# Redesigning a minibinder for an Aquimarina adhesin head protein

The target is a putative auto-transporter adhesin head GIN domain-containing protein from Aquimarina.

Target sequence: MKKLIFLFMFLWVALGQAQEDVKTKNLDYFTEVKVFDKIKVTLVKSDKHKVIITGYKRYDVEIIQEGLILKIRMSLDNLWDKSNTEVLVHYEELRKIDANEGSTVEVKDILDRNKLDLRAQEGAVIQAKAETETVFVKAVTGGEVHLEGIAKEQEVVINSGGKYYGSEFETKKTQVKISAGGVAEVNAKDYVKANTNAGGTIRIYGDPKQKDTKKFLGGKIVEVN

Starting minibinder, 88 residues: MTYEEAAREVRRIKRKLQRALMAIGFSKEVAEEATEELEEIIEEAEDREELADGLEDFLGEDPENDEKYEGLMDYVEQIREIIERLRE

Here is the predicted structure of the unmutated complex.
């Protein structure tokens, strides 16, 4: 019996050590997150500001705060390994998400700040849900933004093959511009202004009452019913 | 101008337009995708009038006061001349 109890305690200690492969850091208040270096970040609404990093590269992830901005990147000469490392950020409210350099940002909760700014570039991906007054979306150089929810006003800027998937993001008024190829899916009830310059595809959902469309050097602006 | 003459000239302009787009910051892939529509127009039009209409639709409306595209306007104007010659 004592040998069996000792074996179970040893196993319990070993499991506890594996569960403690976690880096946690308390953060100052922030409303903006910038992510770099192919890092995958999950954002969770909370009454606390902290970051929880798990996995092999957890000590190579740099957390930098400058004013209201939280920056998340790899330390010099380190490479991200998303199969082995995860970053979880607790926030109270967010105004802006800026995903860069192949990073991925997933927001688990509904963003409900009156104004939101979502930017993805260099192959980065943002996935979010929002209930806001106004939203700005920018996708550049193969960046992708996926958004669901509702707003009154939306502005979308796509450059250099960026992609916006907002067919389930219901708005009253949307302005959308594609300037160098790419895709934008937008949903508007009252008004859409849609421009393509040098290619690209805009898909308009929501059967808006008024549409202003303009093409230059090709492109496609189509309504989806 | 014959359909075949216009098609040949538009394909020549397409290649120059692709290079001009890259010169103002577009990737090769994006520049090719943006101008691939010109080839589709040539292949799908049934006569000179449809070709002219397709080319005019491709050009669309010039961007207002956007100096970024100024280096492309020579090619836009060359296509406009082709449209006029197709329509007599």
């Amino acid at each position: 019996m004592k040998k069996l109890i000792f074996l179970f305690m040893f196993l319990w200690v070993a499991l506890g050590q594996a569960q403690e492969d976690v880096k946690t850091k308390n953060l100052d208040y922030f409303t903006e997150v910038k992510v770099f270096d192919k890092i995958k970040v999950t954002l969770v609404k909370s009454d606390k500001h902290k970051v929880i990093i798990t996995g092999y590269k957890r000590y190579d992830v740099e957390i930098i705060q400058e004013g209201l901005i939280l920056k998340i990147r790899m330390s010099l000469d380190n490479l991200w390994d998303k199969s082995n490392t995860e970053v979880l950020v607790h926030y109270e409210e967010l105004r802006k998400i800026d995903a860069n350099e192949g990073s991925t940002v997933e927001v688990k909760d509904i963003l409900d700040r009156n104004k939101l700014d979502l930017r993805a570039q260099e192959g980065a991906v943002i996935q979010a849900k929002a209930e806001t007054e106004t939203v700005f979306v920018k996708a550049v150089t193969g960046g992708e933004v996926h958004l669901e929810g509702i707003a009154k006003e939306q502005e979308v800027v796509i450059n250099s093959g960026g992609k916006y998937y907002g067919s389930e993001f219901e708005t009253k008024k949307t302005q959308v511009k594609i300037s160098a190829g790419g895709v934008a899916e937008v949903n508007a009830k009252d008004y859409v202004k849609a421009n393509t310059n040098a290619g690209g595809t805009i898909r308009i959902y929501g059967d808006p009452k008024q549409k202003d469309t303009k093409k230059f050097l090709g492109g496609k602006i189509v309504e989806v019913n | 101008m014959t359909y075949e003459e216009a098609a040949r000239e538009v394909r020549r302009i397409k290649r120059k337009l692709q290079r001009a787009l890259m010169a103002i910051g577009f990737s090769k892939e994006v520049a090719e995708e943006a101008t691939e529509e010109l080839e589709e127009i040539i292949e799908e039009a049934e006569d000179r009038e449809e070709l002219a209409d397709g080319l005019e639709d491709f050009l669309g409306e010039d961007p207002e006061n956007d100096e970024k595209y100024e280096g492309l306007m020579d090619y836009v104007e060359q296509i406009r001349e082709i449209i006029e010659r197709l329509r007599e």

All structures and binding changes here are computed from predicted interfaces, not measured.

## Trial 1: A34K/E61R/L72M

The starting design is our first template. Its A34, in helix 2, packs against target A198. Loop residue E61 lies against target K214 and pairs its backbone with K215, while L72 in helix 4 grazes target L217.

When A34K/E61R/L72M is applied, contact with the target should weaken sharply, so the template stays. No reliable pose emerges. Lysine may be too long and polar for the spot beside A198, and arginine may be repelled by the target's lysines.

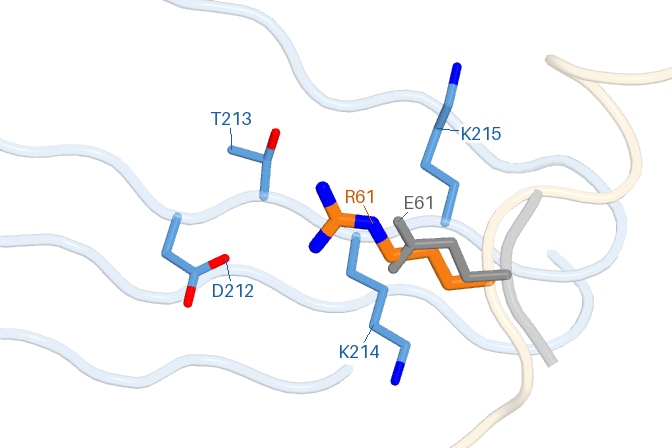
E61R beside target K214 and K215, with the old side chain gray, the new one orange and target residues blue. In every panel, a dashed line is a polar contact in that particular model; the discussion ignores those that don't recur across predictions.

## Trial 2: V30I/A34V/F58W

In helix 2, V30 rests on target A180 and A34 on A198. F58, in helix 3, packs against target L217 and G218 and makes backbone hydrogen bonds to them.

Under V30I/A34V/F58W, the interface is predicted to become stronger, and this becomes the template. I30 now also reaches target S160, V34 adds L217, and W58 keeps the phenylalanine's contacts. Slightly larger aliphatic side chains probably fill the space against the target's loops better, though the credit belongs to the set.

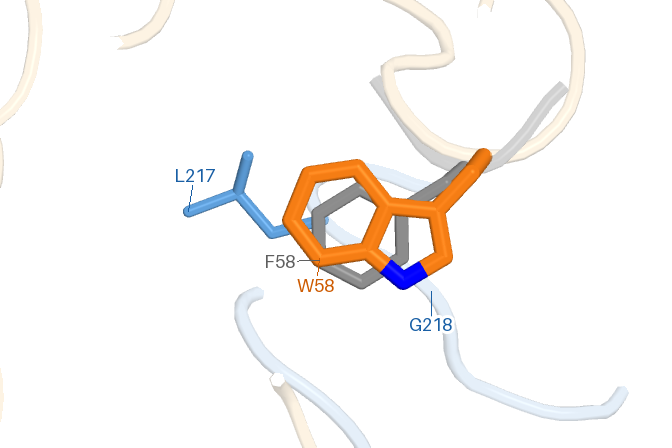
F58W against target L217 and G218.

## Trial 3: V34D/W58L/Y69F

V34 touches target A198 and L217, W58 lies along L217 and G218, and Y69 in helix 4 packs on N197 and F216.

The V34D/W58L/Y69F variant is predicted to bind far worse and is dropped. It has no dependable pose. Burying aspartate against nonpolar residues is a likely cost, but the loss of the ring at 58 or the hydroxyl at 69 could also matter.

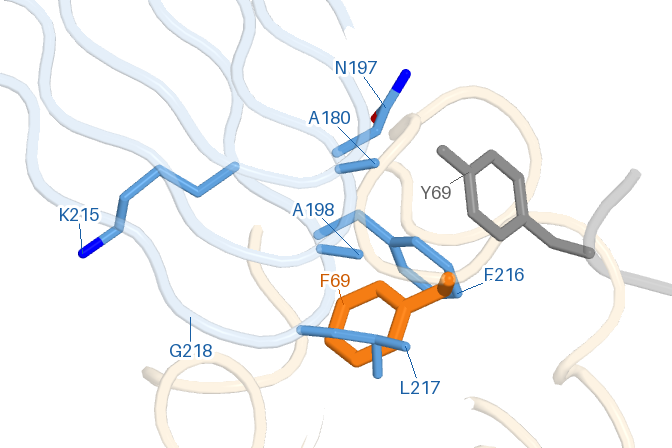
Y69F overlaid on the template's pose, near target N197, A198 and F216.

## Trial 4: I30F/K68M/Y69Q

I30 sits on target S160 and A180. In helix 4, K68 brushes target N159 and A180, and Y69 covers N197 and F216.

The I30F/K68M/Y69Q variant is expected to bind less strongly than the template, which we keep. F30 extends to target G161 and G181, and M68 finds N197, but Q69 makes no lasting contact. The extra packing apparently cannot replace the tyrosine ring.

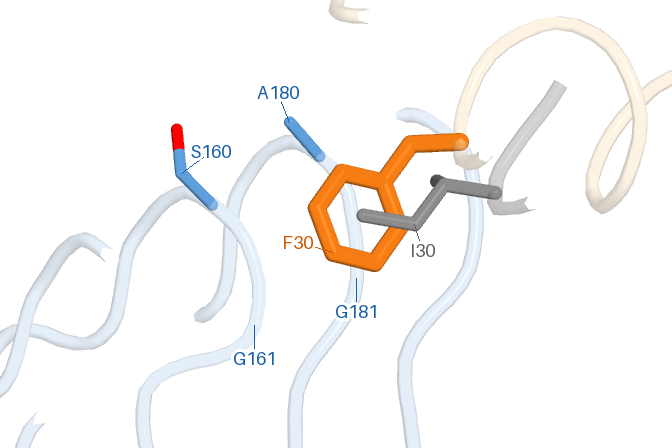
I30F among target S160, G161, A180 and G181.

## Trial 5: F26I/L59V

Loop residue F26 packs on target A180 and A198. L59, in helix 3, hydrogen-bonds to target L217 backbone to backbone.

With F26I/L59V applied, contact with the target should strengthen, and both changes enter the template. I26 retains only A180, and V59 keeps the backbone bond. The contacts do not explain the gain; perhaps smaller, β-branched side chains let the binder settle more comfortably.

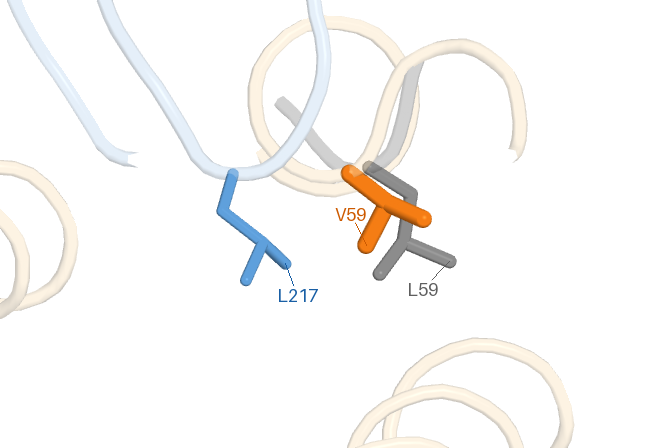
L59V next to target L217.

## Trial 6: D57R/P63V/Y69T

D57 in helix 3 forms a salt bridge with target K215. Loop residue P63 packs on target F216, and Y69 on both F216 and N197.

Under D57R/P63V/Y69T, the modelled interface becomes much weaker, and the template stands. R57 loses steady contact, while V63 and T69 touch N197 and leave F216. Elsewhere, binder I30 trades A180 for G161, V34 loses L217, I26 gains S160 and D66 bonds to S179. The binder seems to shift once the charge pair and the packing around F216 are gone.

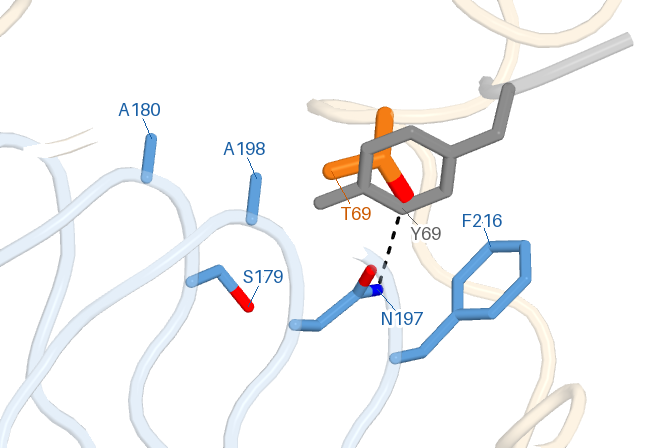
Y69T near target S179, N197 and F216.

## Trial 7: L21E/E64F

Both positions make only light contact: L21 in helix 1 with target A198, and loop residue E64 with target K214.

The L21E/E64F variant is predicted to bind much worse, so neither change is kept. No convincing pose is found. L21 may support the binder's own core, where a charge would be costly, and phenylalanine removes an acid near a target lysine.

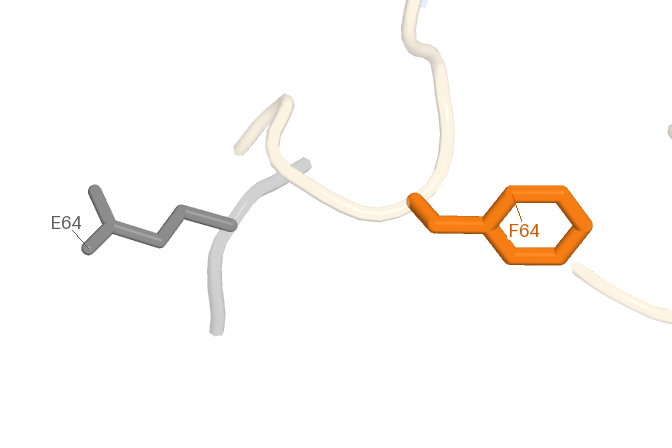
E64F overlaid on the template's pose, with no target residue close enough to draw.

## Trial 8: L21Y/L72D

Binder L21 just reaches target A198, and L72 just reaches target L217.

For L21Y/L72D, computed binding is far weaker than for the template, which is retained. The complex cannot be placed with confidence. Such light contacts hardly explain this, so I suspect these leucines help hold the helices together, a job that a bulky tyrosine or a charged aspartate could upset.

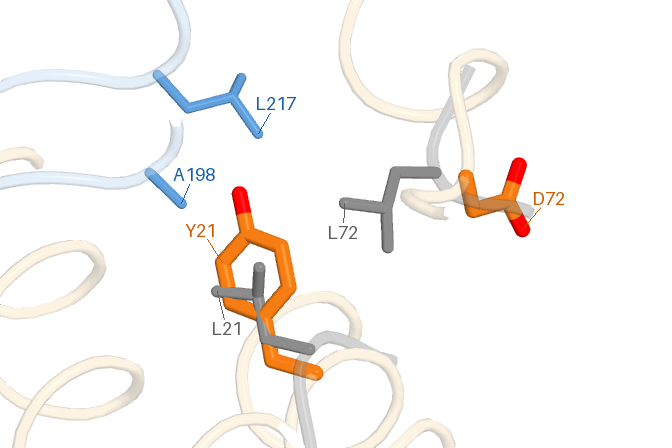
L21Y and L72D overlaid on the template's pose, with target A198 and L217.

## Trial 9: D57E/G60R/M73Y

D57 pairs with target K215, which loop residue G60 also skims. M73 in helix 4 lightly touches target F216.

When D57E/G60R/M73Y is applied, contact should weaken greatly, and we keep the template. There is no trustworthy pose. Glutamate preserves the charge, though not the reach. Arginine may be the greater problem, since it restricts a glycine position's backbone and brings positive charge toward K215.

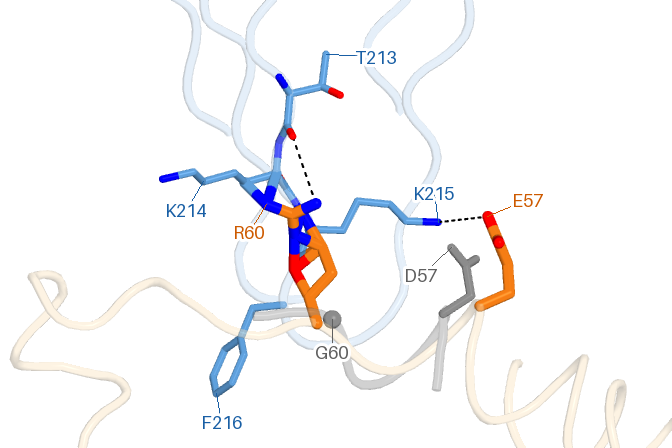
D57E and G60R beside target K214, K215 and F216.

## Trial 10: D62F/Y69F

Loop residue D62 makes a backbone hydrogen bond to target K214, and Y69 packs on target N197 and F216.

Under D62F/Y69F, the interface is expected to become far weaker, leaving the template as it is. The pose is again uncertain. Both changes strip out polar groups: the aspartate may shape the loop, and the tyrosine hydroxyl may help position its ring.

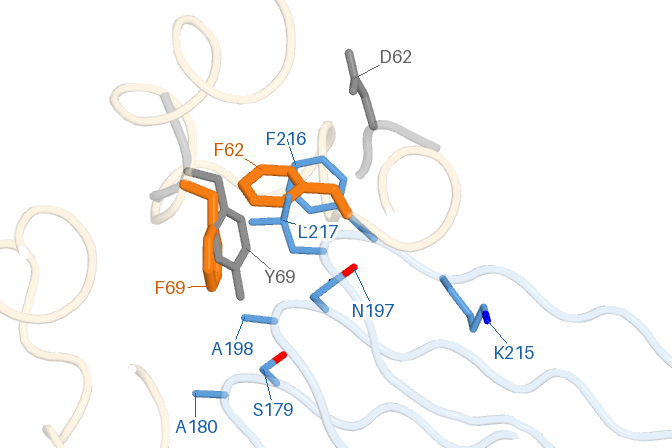
Y69F and D62F overlaid on the template's pose, near target N197, K215 and F216.

## Trial 11: E37I/E61K/P63M

E37 in helix 2 grazes target G218 and G219. E61 packs on target K214 and pairs with the K215 backbone, and P63 rests on target F216.

The E37I/E61K/P63M variant binds worse in the prediction and is set aside. I37 grazes only G218, and M63 still touches F216. K61 keeps the backbone pairing but leaves K214, plausibly through charge repulsion. Binder Y69 also loses F216, which new hydrogen bonds from E64 to target N195 and Y69 to the S179 backbone do not seem to offset.

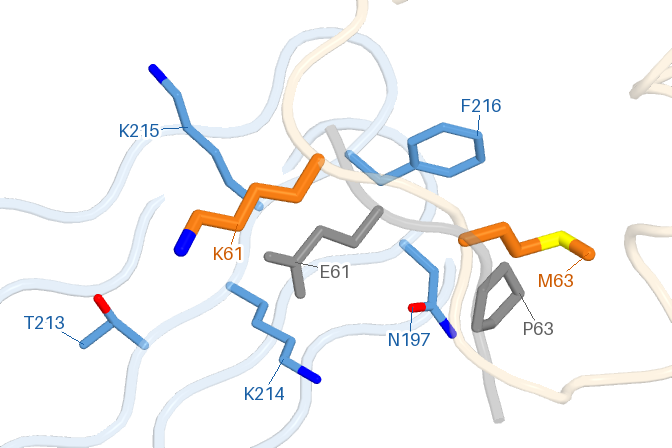
E61K and P63M along target K214, K215 and F216.

## Trial 12: E61R/L72R

E61 lies along target K214 and K215, and L72 is at the fringe of target L217.

The E61R/L72R variant is predicted to bind far less strongly than the template and is discarded. No reliable pose results. Every variant with a basic residue at 61 has lost ground, consistent with repulsion by the target's lysines, although R72 could also disturb nonpolar packing.

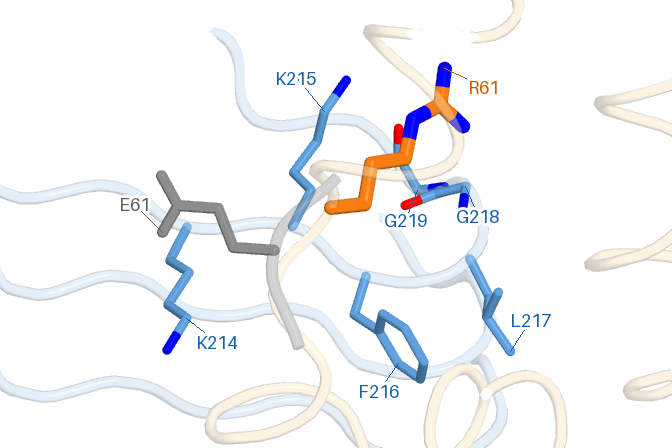
E61R overlaid on the template's pose, with the target segment from K214 to G219.

## Trial 13: W58F/E61F/L72V

W58 packs and pairs its backbone with target L217 and G218. E61 contacts target K214 and K215, and L72 brushes L217.

With W58F/E61F/L72V applied, contact with the target should strengthen, making this the new template. F58 and F61 preserve their predecessors' contacts, while V72 and binder M73 now pack on target F216. Y69 gains hydrogen bonds to target S179 and the N197 backbone. The smaller valine may let helix 4 move closer, and F61 may suit the aliphatic stem of K214, but neither is tested alone.

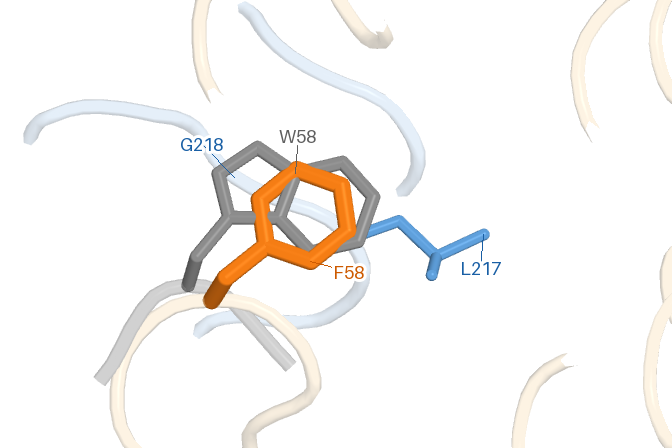
W58F against target L217 and G218.

## Trial 14: V34A/P63M/K68R

V34 packs on target A198 and L217, P63 on F216, and K68 skims S179 and A180.

Under V34A/P63M/K68R, the predicted interface becomes weaker, so the template holds. A34 no longer reaches L217, M63 moves to target N195 and N197, and R68 bonds to N159. Y69 swaps its S179 hydrogen bond for one to that residue's backbone and gains L217. The salt bridges from binder E64 to K214 and D66 to K177 disappear, perhaps because the loop loosens without proline.

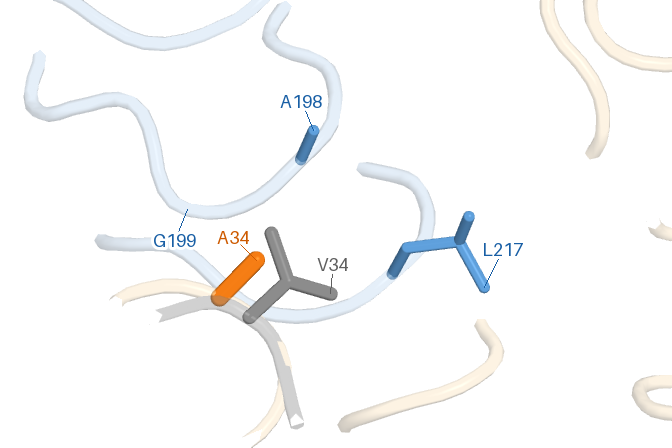
V34A beside target A198, G199 and L217.

## Trial 15: I26V/K68M/V76Y

I26 rests on target A180, K68 lightly touches S179 and A180, and V76 in helix 4 packs on F216.

The I26V/K68M/V76Y variant is expected to bind worse and is not kept. Neither V26 nor M68 holds a steady contact. Y76 stays on F216, but the links from binder E64 to K214 and Y69 to S179 are lost. Valine looks too short at 26, and the bulky tyrosine may nudge helix 4.

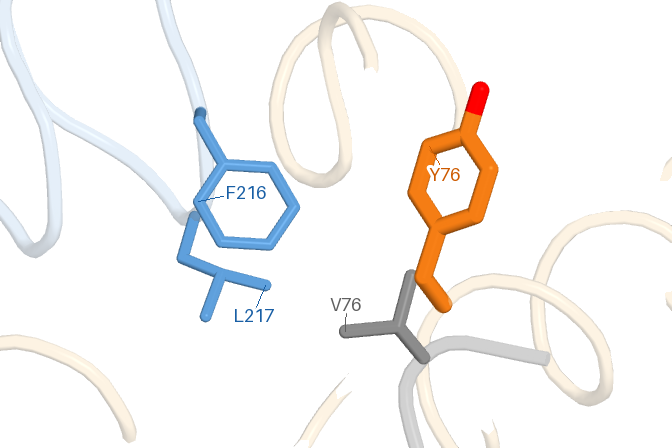
V76Y near target F216 and L217.

## Trial 16: L17F/F58R/Y69F

L17 in helix 1 and F58 both pack on target L217, with F58 also contacting G218. Y69 hydrogen-bonds to target S179 and N197 and packs on N197, A198 and F216.

For L17F/F58R/Y69F, modelled binding falls far below the template's, and the variant is dropped. No credible pose remains. R58 would put charge against a leucine, F17 could crowd that same spot, and F69 lacks the hydrogen-bonding hydroxyl.

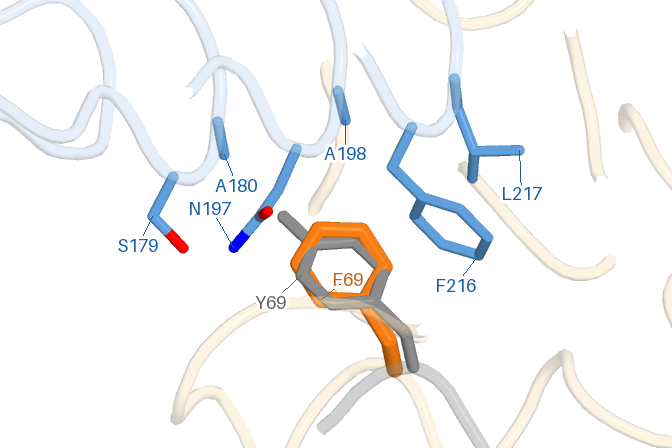
Y69F among target S179, N197, A198 and F216.

## Trial 17: D62F/V72E/M73F

Binder D62 grazes target F216, and V72 and M73 both pack against it.

When D62F/V72E/M73F is applied, contact should weaken sharply, so the template is unchanged. The binder finds no well-defined position. Glutamate at 72 is a likely culprit, since it puts a charge into the nonpolar cluster around F216, though the added rings may also fit poorly.

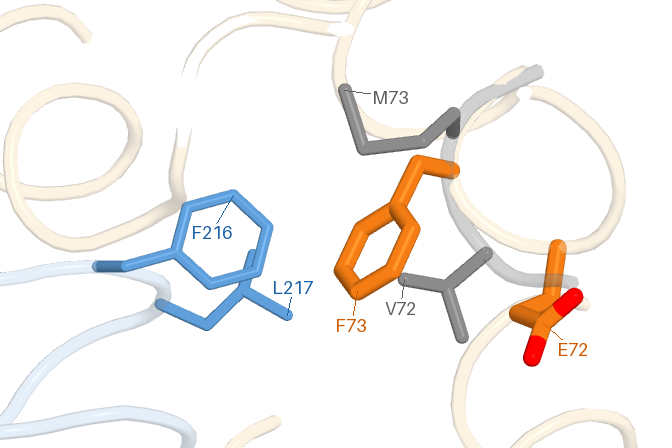
V72E and M73F overlaid on the template's pose, by target F216 and L217.

## Trial 18: I30M/F61E/Q78E

I30 packs on target S160 and A180, and F61 contacts K214 and the K215 backbone. Q78 in helix 4 has no persistent target contact.

Under I30M/F61E/Q78E, the interface is predicted to become weaker, and the template stays. M30 keeps the same partners, E78 remains out of contact, and E61 adds a salt bridge to K214. Yet binder Y69 loses its hydrogen bonds to S179 and N197, suggesting that a new charge pair does not make up for a less well seated tyrosine.

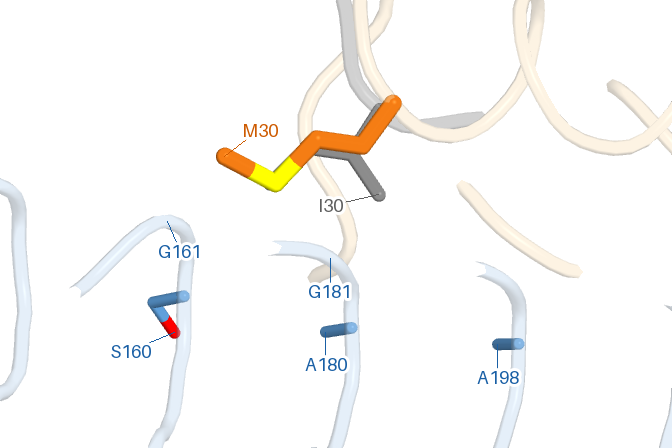
I30M near target S160, A180 and A198.

## The resulting design

The best design comes from trial 13. It carries F26I/V30I/A34V/L59V/E61F/L72V, with position 58 back at phenylalanine. Its interface is modelled with confidence, and it is predicted to bind far better than the start.

Final sequence: MTYEEAAREVRRIKRKLQRALMAIGISKEIAEEVTEELEEIIEEAEDREELADGLEDFVGFDPENDEKYEGVMDYVEQIREIIERLRE

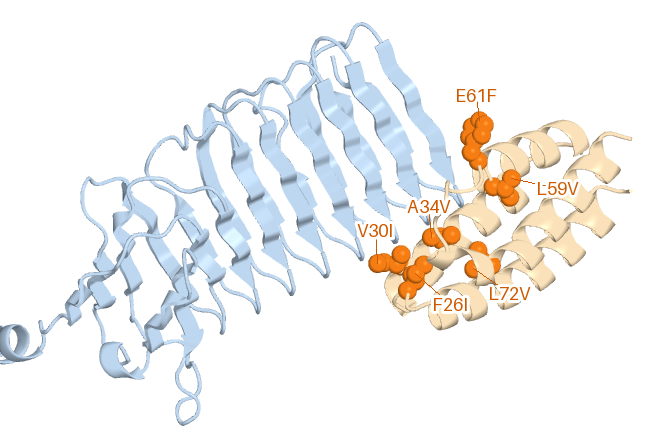
The final complex, with the target pale blue, the binder pale orange and side chains that differ from the start as orange spheres.

## What this target wants

The predictions favor a binder that pairs its backbone with target K215, L217 and G218, here through F61, V59 and F58, and surrounds target F216 and L217 with nonpolar side chains. Binder P63, Y69, V72, M73 and V76 enclose F216, while L17, V34 and F58 cover L217.

They favor phenylalanine or tryptophan at binder position 58, phenylalanine at 61, proline at 63 and tyrosine at 69, whose ring packs while its hydroxyl can hydrogen-bond. Every variant replacing that tyrosine fares worse. Isoleucine at 26 and 30 and valine at 34 suit the small target residues S160, A180 and A198. At the rim, binder D57, E64 and D66 complement target K215, K214 and K177, and E37 bonds to the G219 backbone.

The predictions disfavor positive charge at binder positions 57, 58, 60 and 61, any charge at 34 or 72, and replacing L21 or D62 merely because their contacts look light. Since the changes always come in groups, each of these preferences is an inference from combinations.